Researcher: The target is a UbiD family decarboxylase from Nitrososphaerota, possibly just one domain of it, and the binder is a nanobody addressing a mostly helical site.

Target sequence: MSQIEAQYNEFTNAITQTVSNVDVNLLVKMMYLERKLPDAPPMVELVVDYNSGTNMQNKSEAIRAKYGFPMNVGEHGLTLVGQMGVPLVEEISKDRDIHFISGKATPASY

Starting nanobody: QVQLQESGGGLVQAGGSLRLSCAASGSTDDIFLVGWYRQAPGKQRELVAVIASGLTGYADSVKGRFTISRDNAKNTVYLQMDSLRPEDTAVYYCNAFAMDDELYPYWGQGTQVTVSS

Co-folded model of the target and the binder:
């Protein structure tokens, strides 16, 4: 690993200490898109994986009521699609029943 | 190209405070990861704090004492250092990564912080 790559990883690892259940590659891509296109939050497909035993009907109803995104609900998680920024993902990640959050981000205007 | 200029270093008594500034100029809309490193004599350079968008990170040795912040209007990143200790004595360097596909770090010249007991 080059010294430059090691330094970059050090930065990103330090950033994710408080959001350790979120894929760092997703966060970095979202931060990049927000900086590049500050008036248009990125289009994000957010995949939320919950801990075993979580009542997915309750979780999906709460998320739909609070955020209103289109979603697909599965046995162990849900997928949200919409324009969102890093602060919203960080807020979602605070739910103790969430095991891991992943996904992909693309520019909002196409 | 981006130029980074640190300021705010100096001599301070233990327990005191300093605020470092890192002002960016040039093509600054390429910058998204900004942080502070420090290097004491005879030691390896270490990461102190980093900021990206609304997220921050800190080395364990400075958590609760140092605060990094960013003023986008001034293209300036600050490091507020409180409860300073002699072991915080070092040259402090501002470092930033440009956006896009290039992992190219920009460095400032450094500013000396000396904490006397």
């Amino acid at each position: 690993m080059s010294q430059i790559e090691a330094q970059y990883n050090e930065f990103t690892n330090a950033i994710t200490q408080t959001v350790s259940n979120v894929d760092v590659n997703l966060l970095v891509k979202m931060m990049y898109l927000e900086r590049k296109l500050p008036d248009a939050p990125p289009m994000v497909e957010l995949v939320v994986d919950y801990n075993s035993g979580t009542n997915m009907q309750n979780k999906s109803e709460a998320i739909r009521a609070k955020y209103g995104f289109p979603m697909n609900v599965g046995e162990h998680g849900l997928t949200l699609v919409g324009q969102m920024g890093v602060p919203l993902v960080e807020e979602i990640s605070k739910d103790r029943d969430i095991h891991f959050i992943s996904g992909k981000a693309t520019p909002a205007s196409y | 190209q981006v130029q980074l200029q640190e300021s705010g270093g100096g001599l301070v008594q233990a327990g005191g405070s300093l605020r470092l500034s890192c002002a960016a100029s040039g093509s600054t809309d390429d910058i998204f990861l900004v942080g502070w490193y420090r290097q004491a004599p005879g030691k390896q350079r270490e990461l102190v704090a980093v900021i990206a968008s609304g997220l921050t990170g800190y080395a364990d040795s400075v958590k609760g004492r140092f605060t990094i912040s960013r003023d986008n209007a001034k293209n300036t990143v600050y490091l507020q250092m409180d409860s300073l200790r002699p072991e915080d004595t070092a040259v402090y360097y501002c470092n930033a990564f440009a956006m896009d596909d290039e992992l190219y770090p920009y460095w400032g010249q450094g500013t000396q912080v000396t904490v006397s007991s």

How do they meet?

Modeller: Every structure and outcome here is computed, not measured. Numbering is sequential along each chain, with no antibody scheme. The binder's CDR3 and framework gather around target Gln7, Tyr8 and Phe11, CDR2 lies against Ile15 and Met31, and the CDR1 backbone hydrogen bonds to Arg35. Each step alters the template, the best binder so far.

Researcher: Do L33V and I51V make the association less stable?

Modeller: Yes, it is predicted to be less stable, so the template stays. In CDR1, binder Leu33 packs against target Tyr8 and Phe11, while Ile51 in CDR2 only grazes Ile15. Valine may be too short for that aromatic pair, but the variant has no reliable placement to confirm it.

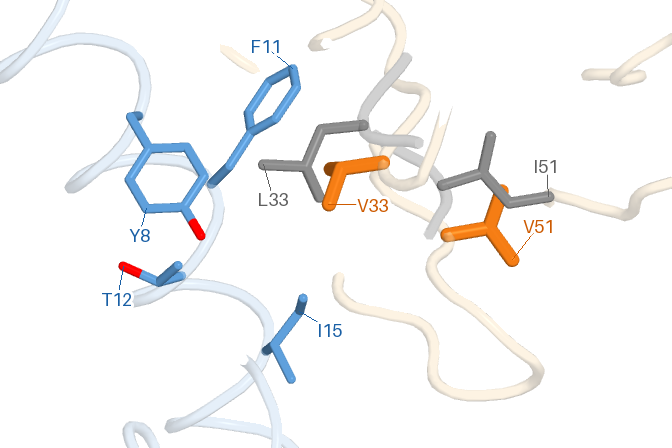
L33V and I51V near target Tyr8, Phe11 and Ile15, with old side chains gray, new ones orange and target residues blue. Dashes in these pictures mark polar contacts in a single prediction; the text goes by what most predictions agree on, which may be fewer bonds.

Researcher: Is binding diminished with D100E and L103F in CDR3?

Modeller: Yes, predicted binding is diminished, and neither is kept. Binder Asp100 has no lasting contact, whereas Leu103 rests on target Tyr8. A rigid ring might fit poorly there, though the new arrangement is too uncertain to tell.

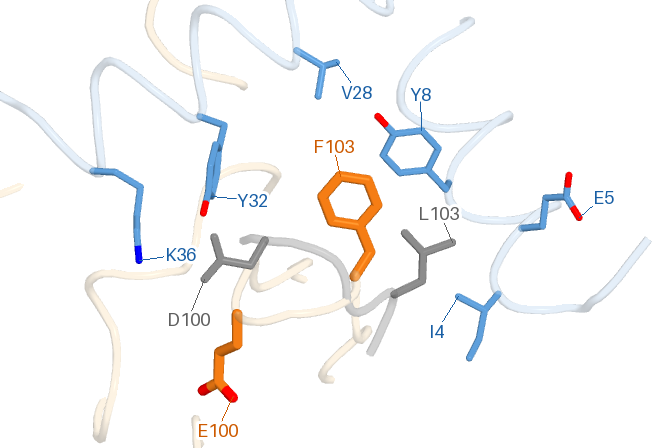
L103F and D100E with target Ile4, Tyr8, Tyr32 and Lys36.

Researcher: Do A52M and G54S in CDR2 disrupt the association?

Modeller: No, they promote it in the prediction, and both enter the template. Binder Ala52 packs only on target Met31; methionine also reaches hydrophobic Ile15, Leu27 and Val28. Binder Ser54 hydrogen bonds to target Glu90, where glycine makes no steady contact. Either could outweigh the contacts that binder Asn95 and Trp107 lose with target Gln7.

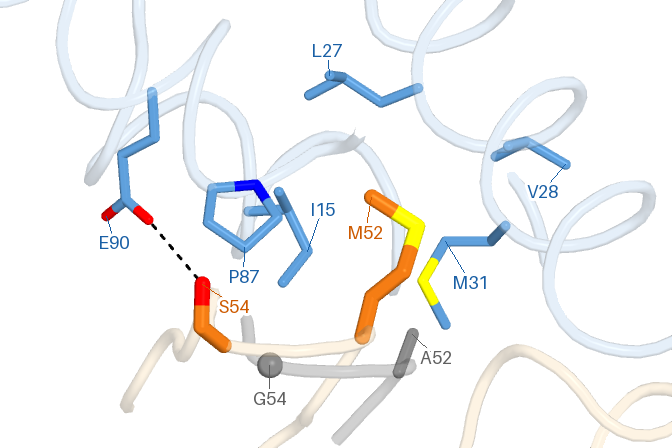
A52M and G54S with target Ile15, Leu27, Val28, Met31 and Glu90.

Researcher: Do D30N and M52G weaken the interaction?

Modeller: No, the modelled interaction tightens, and both carry forward. In CDR1, binder residue 30 trades a salt bridge with target Lys36 for a hydrogen bond. Gly52 gives up methionine's packing, merely brushing target Ile15 and Met31. Binder Leu55 now packs on Met31 and Ser53 bonds to target Glu34, while Ser54 loses Glu90. The loop may settle differently, but the contacts don't clearly explain the gain.

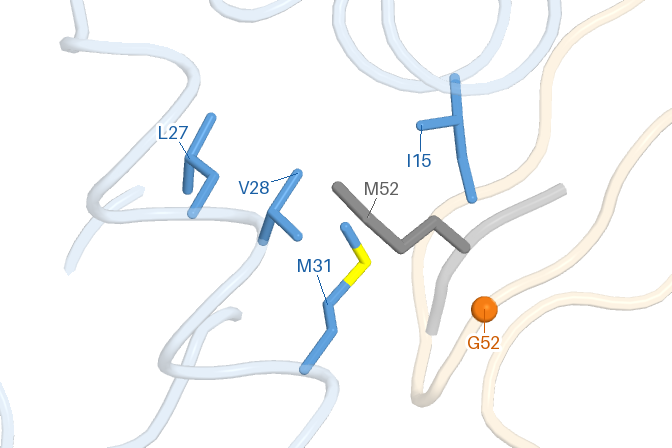
M52G with target Ile15, Leu27, Val28 and Met31.

Researcher: What is your verdict on S53K and Y58K in CDR2: help, hindrance or neither?

Modeller: A large predicted hindrance, so both are dropped. Binder Ser53 fits against target Met31, Glu34 and Arg35, hydrogen bonding to Glu34. Lysine keeps only packing on Glu34, and its positive charge may sit badly near Arg35. Binder residue 58 stays peripheral either way, while framework Asn72 loses its hydrogen bond to target Arg35.

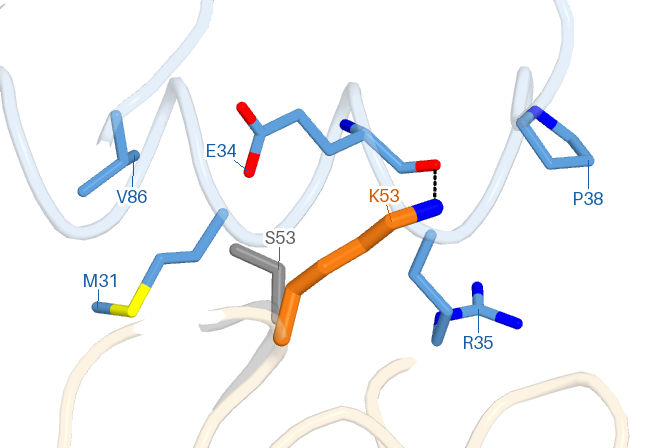
S53K with target Met31, Glu34 and Arg35.

Researcher: Do D29S, S53G and G57A make the association less stable?

Modeller: No, the computed association becomes more stable, and the template takes all three. In CDR1, binder residue 29 stays at the fringe near target Lys36. Gly53 surrenders serine's bond to target Glu34, while Ala57's methyl group packs on target Ala14, which glycine hardly reaches. Binder Thr28 also forms a backbone hydrogen bond to target Arg35. The credit can't be divided.

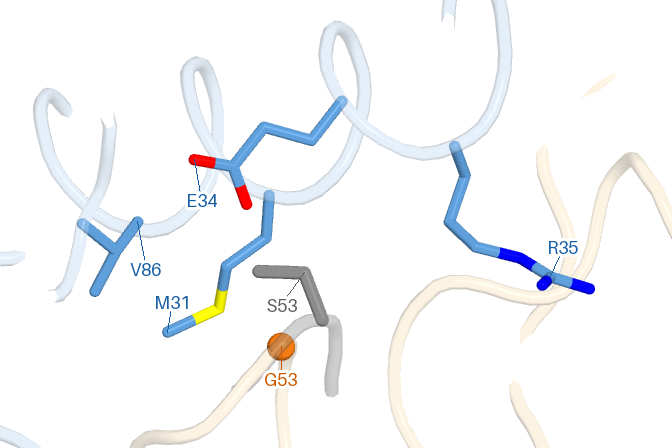
S53G with target Met31, Glu34 and Arg35.

Researcher: Is binding diminished with G53F, T56I and P105E?

Modeller: Yes, greatly in the prediction, and none is kept. Binder Gly53 lies just off target Met31 and Glu34, Thr56 skims Thr18, and Pro105 in CDR3 packs on Ile4. A ring could crowd the helix, or a charge could suit Ile4 poorly, but no dependable complex emerges to show which.

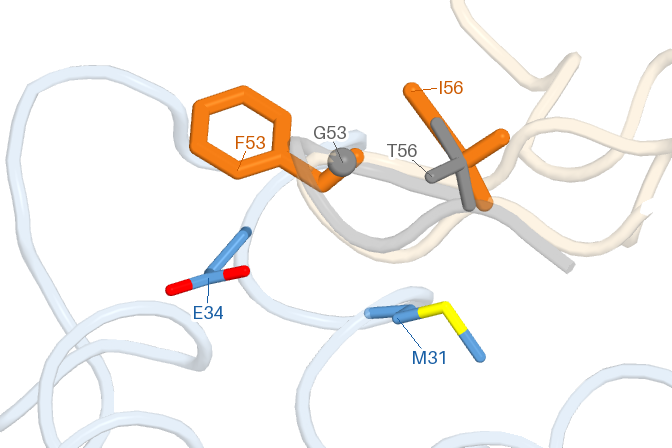
G53F and T56I, with target Met31 and Glu34.

Researcher: Does L55I disrupt the association?

Modeller: No, it is predicted to promote it, and joins the template. Binder Leu55 packs on target Ile15, Val19, Met31, Val86 and Glu90. Isoleucine leaves Ile15 and Glu90 and picks up Leu27, so its earlier branching seems to suit this hydrophobic pocket. Binder Ser54 regains its bond to Glu90, and Phe32 gains packing on Met31. Here the credit belongs to one substitution.

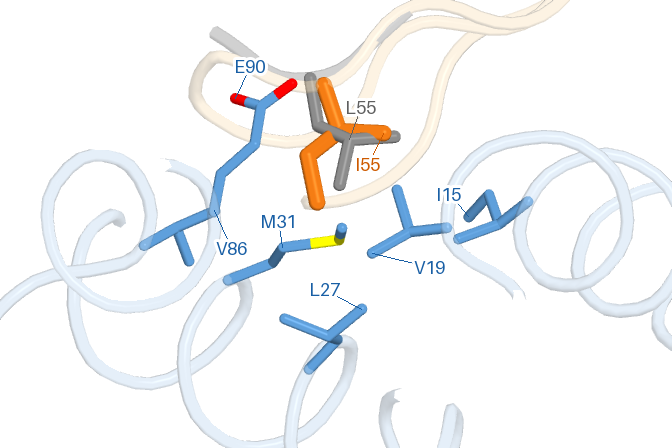
L55I with target Ile15, Val19, Leu27, Met31, Val86 and Glu90.

Researcher: Do G53I and P105E weaken the interaction?

Modeller: Yes, the modelled interaction weakens sharply, and the template stands. Binder Ile53 presses on target Met31 and Glu34, and Glu105 reaches Gln7 as well as Ile4. Yet the hydrogen bonds from binder Ser54 to target Glu90 and from Asn72 to Arg35 vanish. Bulk at 53 may displace the loop, but P105E also accompanies G53F and could explain both setbacks.

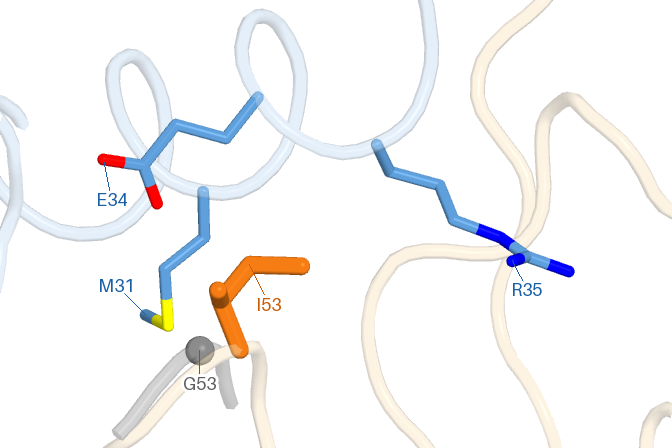
G53I with target Met31, Glu34 and Arg35.

Researcher: And I31Y with G35V in CDR1: help, hindrance or neither?

Modeller: A major predicted hindrance; neither stays. Binder Ile31 bonds to target Arg35 through its backbone, which tyrosine could do too in principle. Binder Gly35 sits just short of target Phe11, where valine might intrude. That is conjecture, since the variant finds no convincing position.

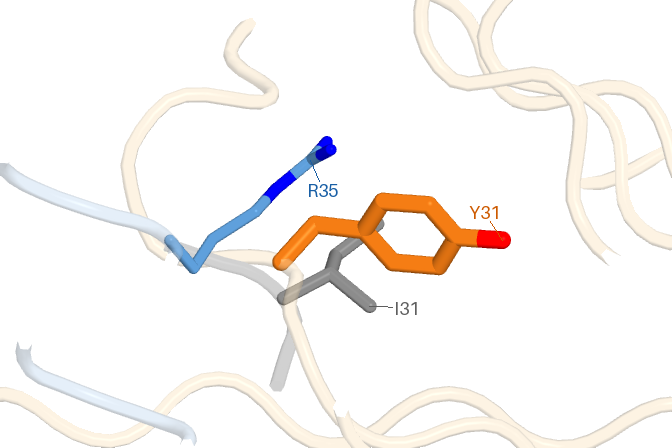
I31Y with target Arg35.

Researcher: Do I55L and F97L make the association less stable?

Modeller: Yes, much less stable by prediction, so both are discarded. Binder Leu55 keeps the pocket contacts and adds target Ile15. In CDR3, Phe97 spans target Gln7, Tyr8 and Phe11, whereas leucine holds only Phe11. The bonds to target Glu90 and Arg35 from binder Ser54 and Asn72 go too. Losing the ring and undoing a helpful substitution probably both count.

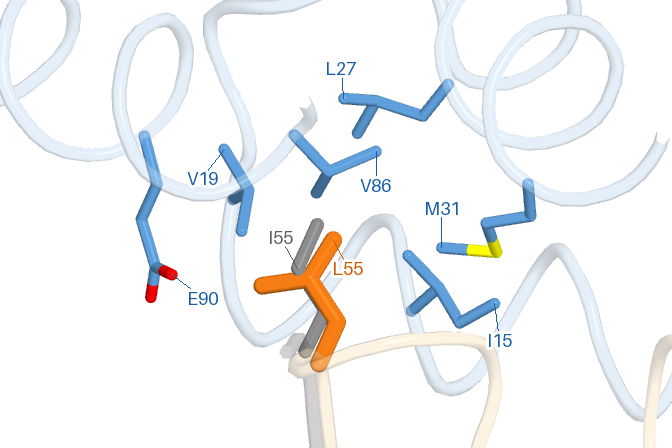
I55L with target Ile15, Val19, Leu27, Met31 and Val86.

Researcher: Is binding diminished with A57G and F97G?

Modeller: Yes, expected binding falls steeply, and the template is unchanged. The glycines remove the binder's methyl group against target Ala14 and its ring against Gln7, Tyr8 and Phe11. The ring's absence probably leaves the larger gap, though the variant's placement is unresolved.

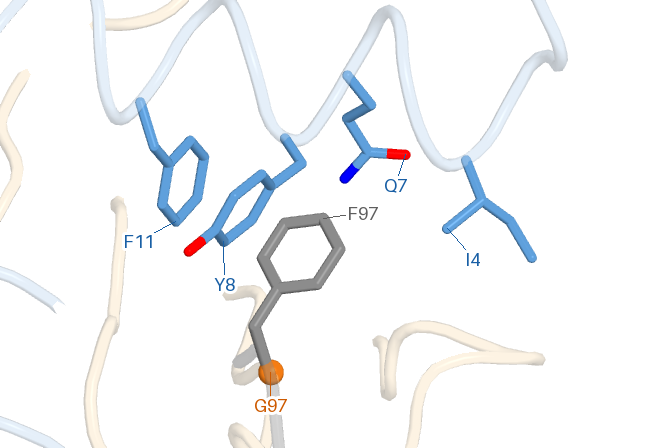
F97G, laid onto the template's pose, with target Gln7, Tyr8 and Phe11.

Researcher: Does F97L alone disrupt the association?

Modeller: Yes, it is predicted to, though less than when paired with I55L, and Phe97 stays. Binder Leu97 touches target Tyr8 and Phe11 but misses Gln7, and the same Ser54 and Asn72 hydrogen bonds disappear. A broad, flat ring apparently fills this aromatic corner better and may steady the whole binder.

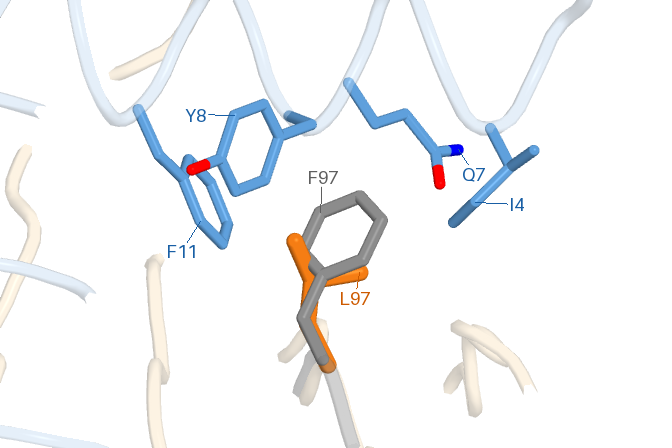
F97L with target Gln7, Tyr8 and Phe11.

Researcher: Do F32L, V50I and S54N weaken the interaction?

Modeller: Yes, the computed interaction is far weaker, and none carries forward. In CDR1, binder Phe32 covers target Tyr8, Met31 and Tyr32; leucine retains only Tyr32. Binder Ile50 adds target Ala14 to valine's Phe11 and Ile15, and Asn54 preserves serine's contacts with Pro87 and Glu90. The missing ring is the likeliest cause, though it isn't isolated.

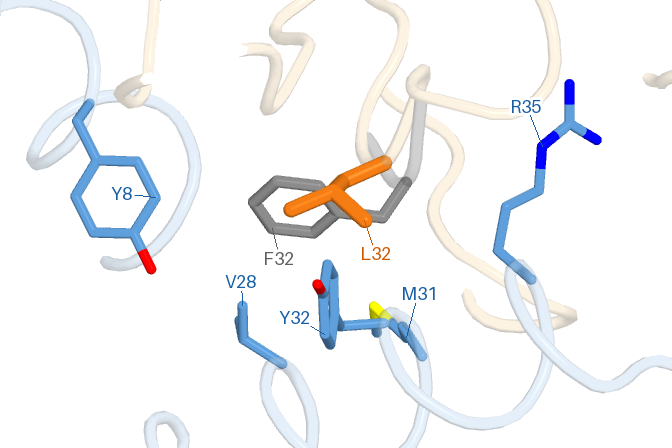
F32L with target Tyr8, Met31 and Tyr32.

Researcher: What is your verdict on S29W and G35F?

Modeller: A severe predicted hindrance, so the template holds. Binder Ser29 only skirts target Arg35 and Lys36, and binder Gly35 lies beside target Phe11. Either new ring could obstruct the approach, but there is no trustworthy complex to inspect.

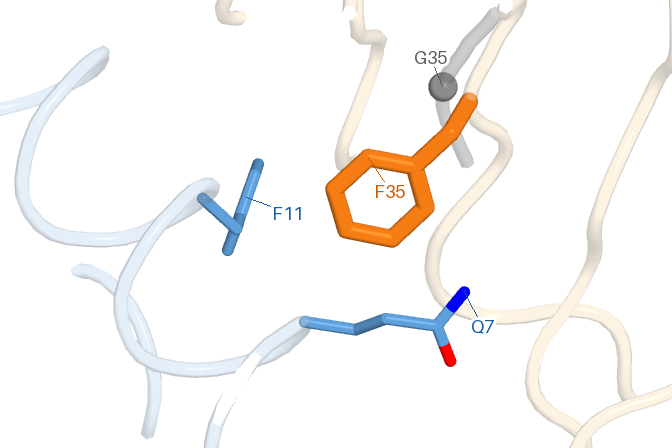
G35F with target Gln7 and Phe11.

Researcher: Do G35F and M99L make the association less stable?

Modeller: Yes, far less stable in the prediction; neither is adopted. In CDR3, binder Met99 packs on target Tyr32, which branched leucine might reach less easily. Again the placement is uncertain. Every variant enlarging binder Gly35 fares badly, suggesting little room beside target Phe11, although each carries another substitution.

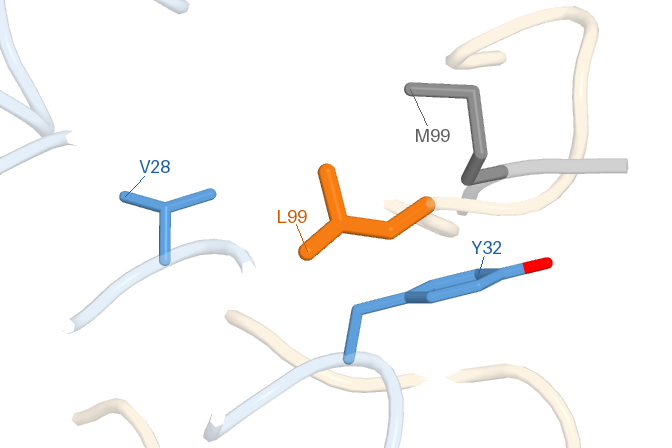
M99L with target Val28 and Tyr32.

Researcher: Which design comes out best overall?

Modeller: The template reached with L55I, predicted to bind far better than the start and with a confidently modelled interface. It carries D29S, D30N, A52G, S53G, G54S, L55I and G57A.

Its sequence: QVQLQESGGGLVQAGGSLRLSCAASGSTSNIFLVGWYRQAPGKQRELVAVIGGSITAYADSVKGRFTISRDNAKNTVYLQMDSLRPEDTAVYYCNAFAMDDELYPYWGQGTQVTVSS

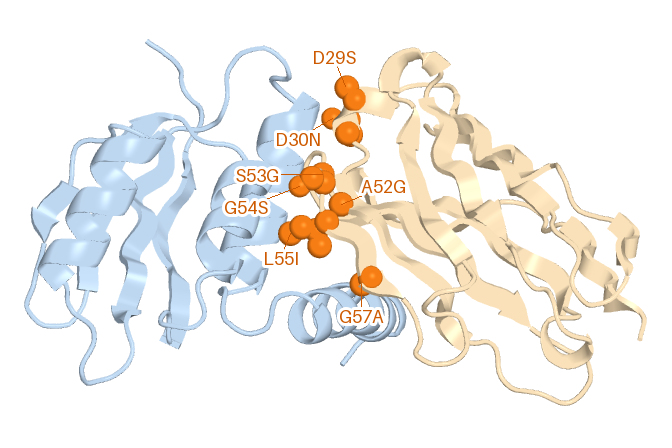
The whole final complex, with the target pale blue, the binder pale orange and side chains differing from the start as orange spheres.

Researcher: What does this target want from a binder?

Modeller: The predictions favor hydrophobic cover around target Tyr8, Phe11 and Tyr32, supplied by binder Phe97, Phe32, Leu33, Leu103 and Met99, with framework Tyr37 and Leu47 alongside. They favor isoleucine at binder 55 for the pocket of target Val19, Leu27, Met31 and Val86. Single substitutions support only Phe97 and Ile55; the other preferences are inferred from combinations or contacts.

The favored design also has a compact CDR2, with glycines at 52 and 53 and alanine at 57. Its hydrogen bonds include binder Ser54 to target Glu90, Asn30 to Lys36, and Asn72 and the CDR1 backbone to Arg35. The predictions argue against shrinking the ring at binder 97 and, more tentatively, against shrinking Phe32, adding bulk at 35 or 53, or placing glutamate at 105.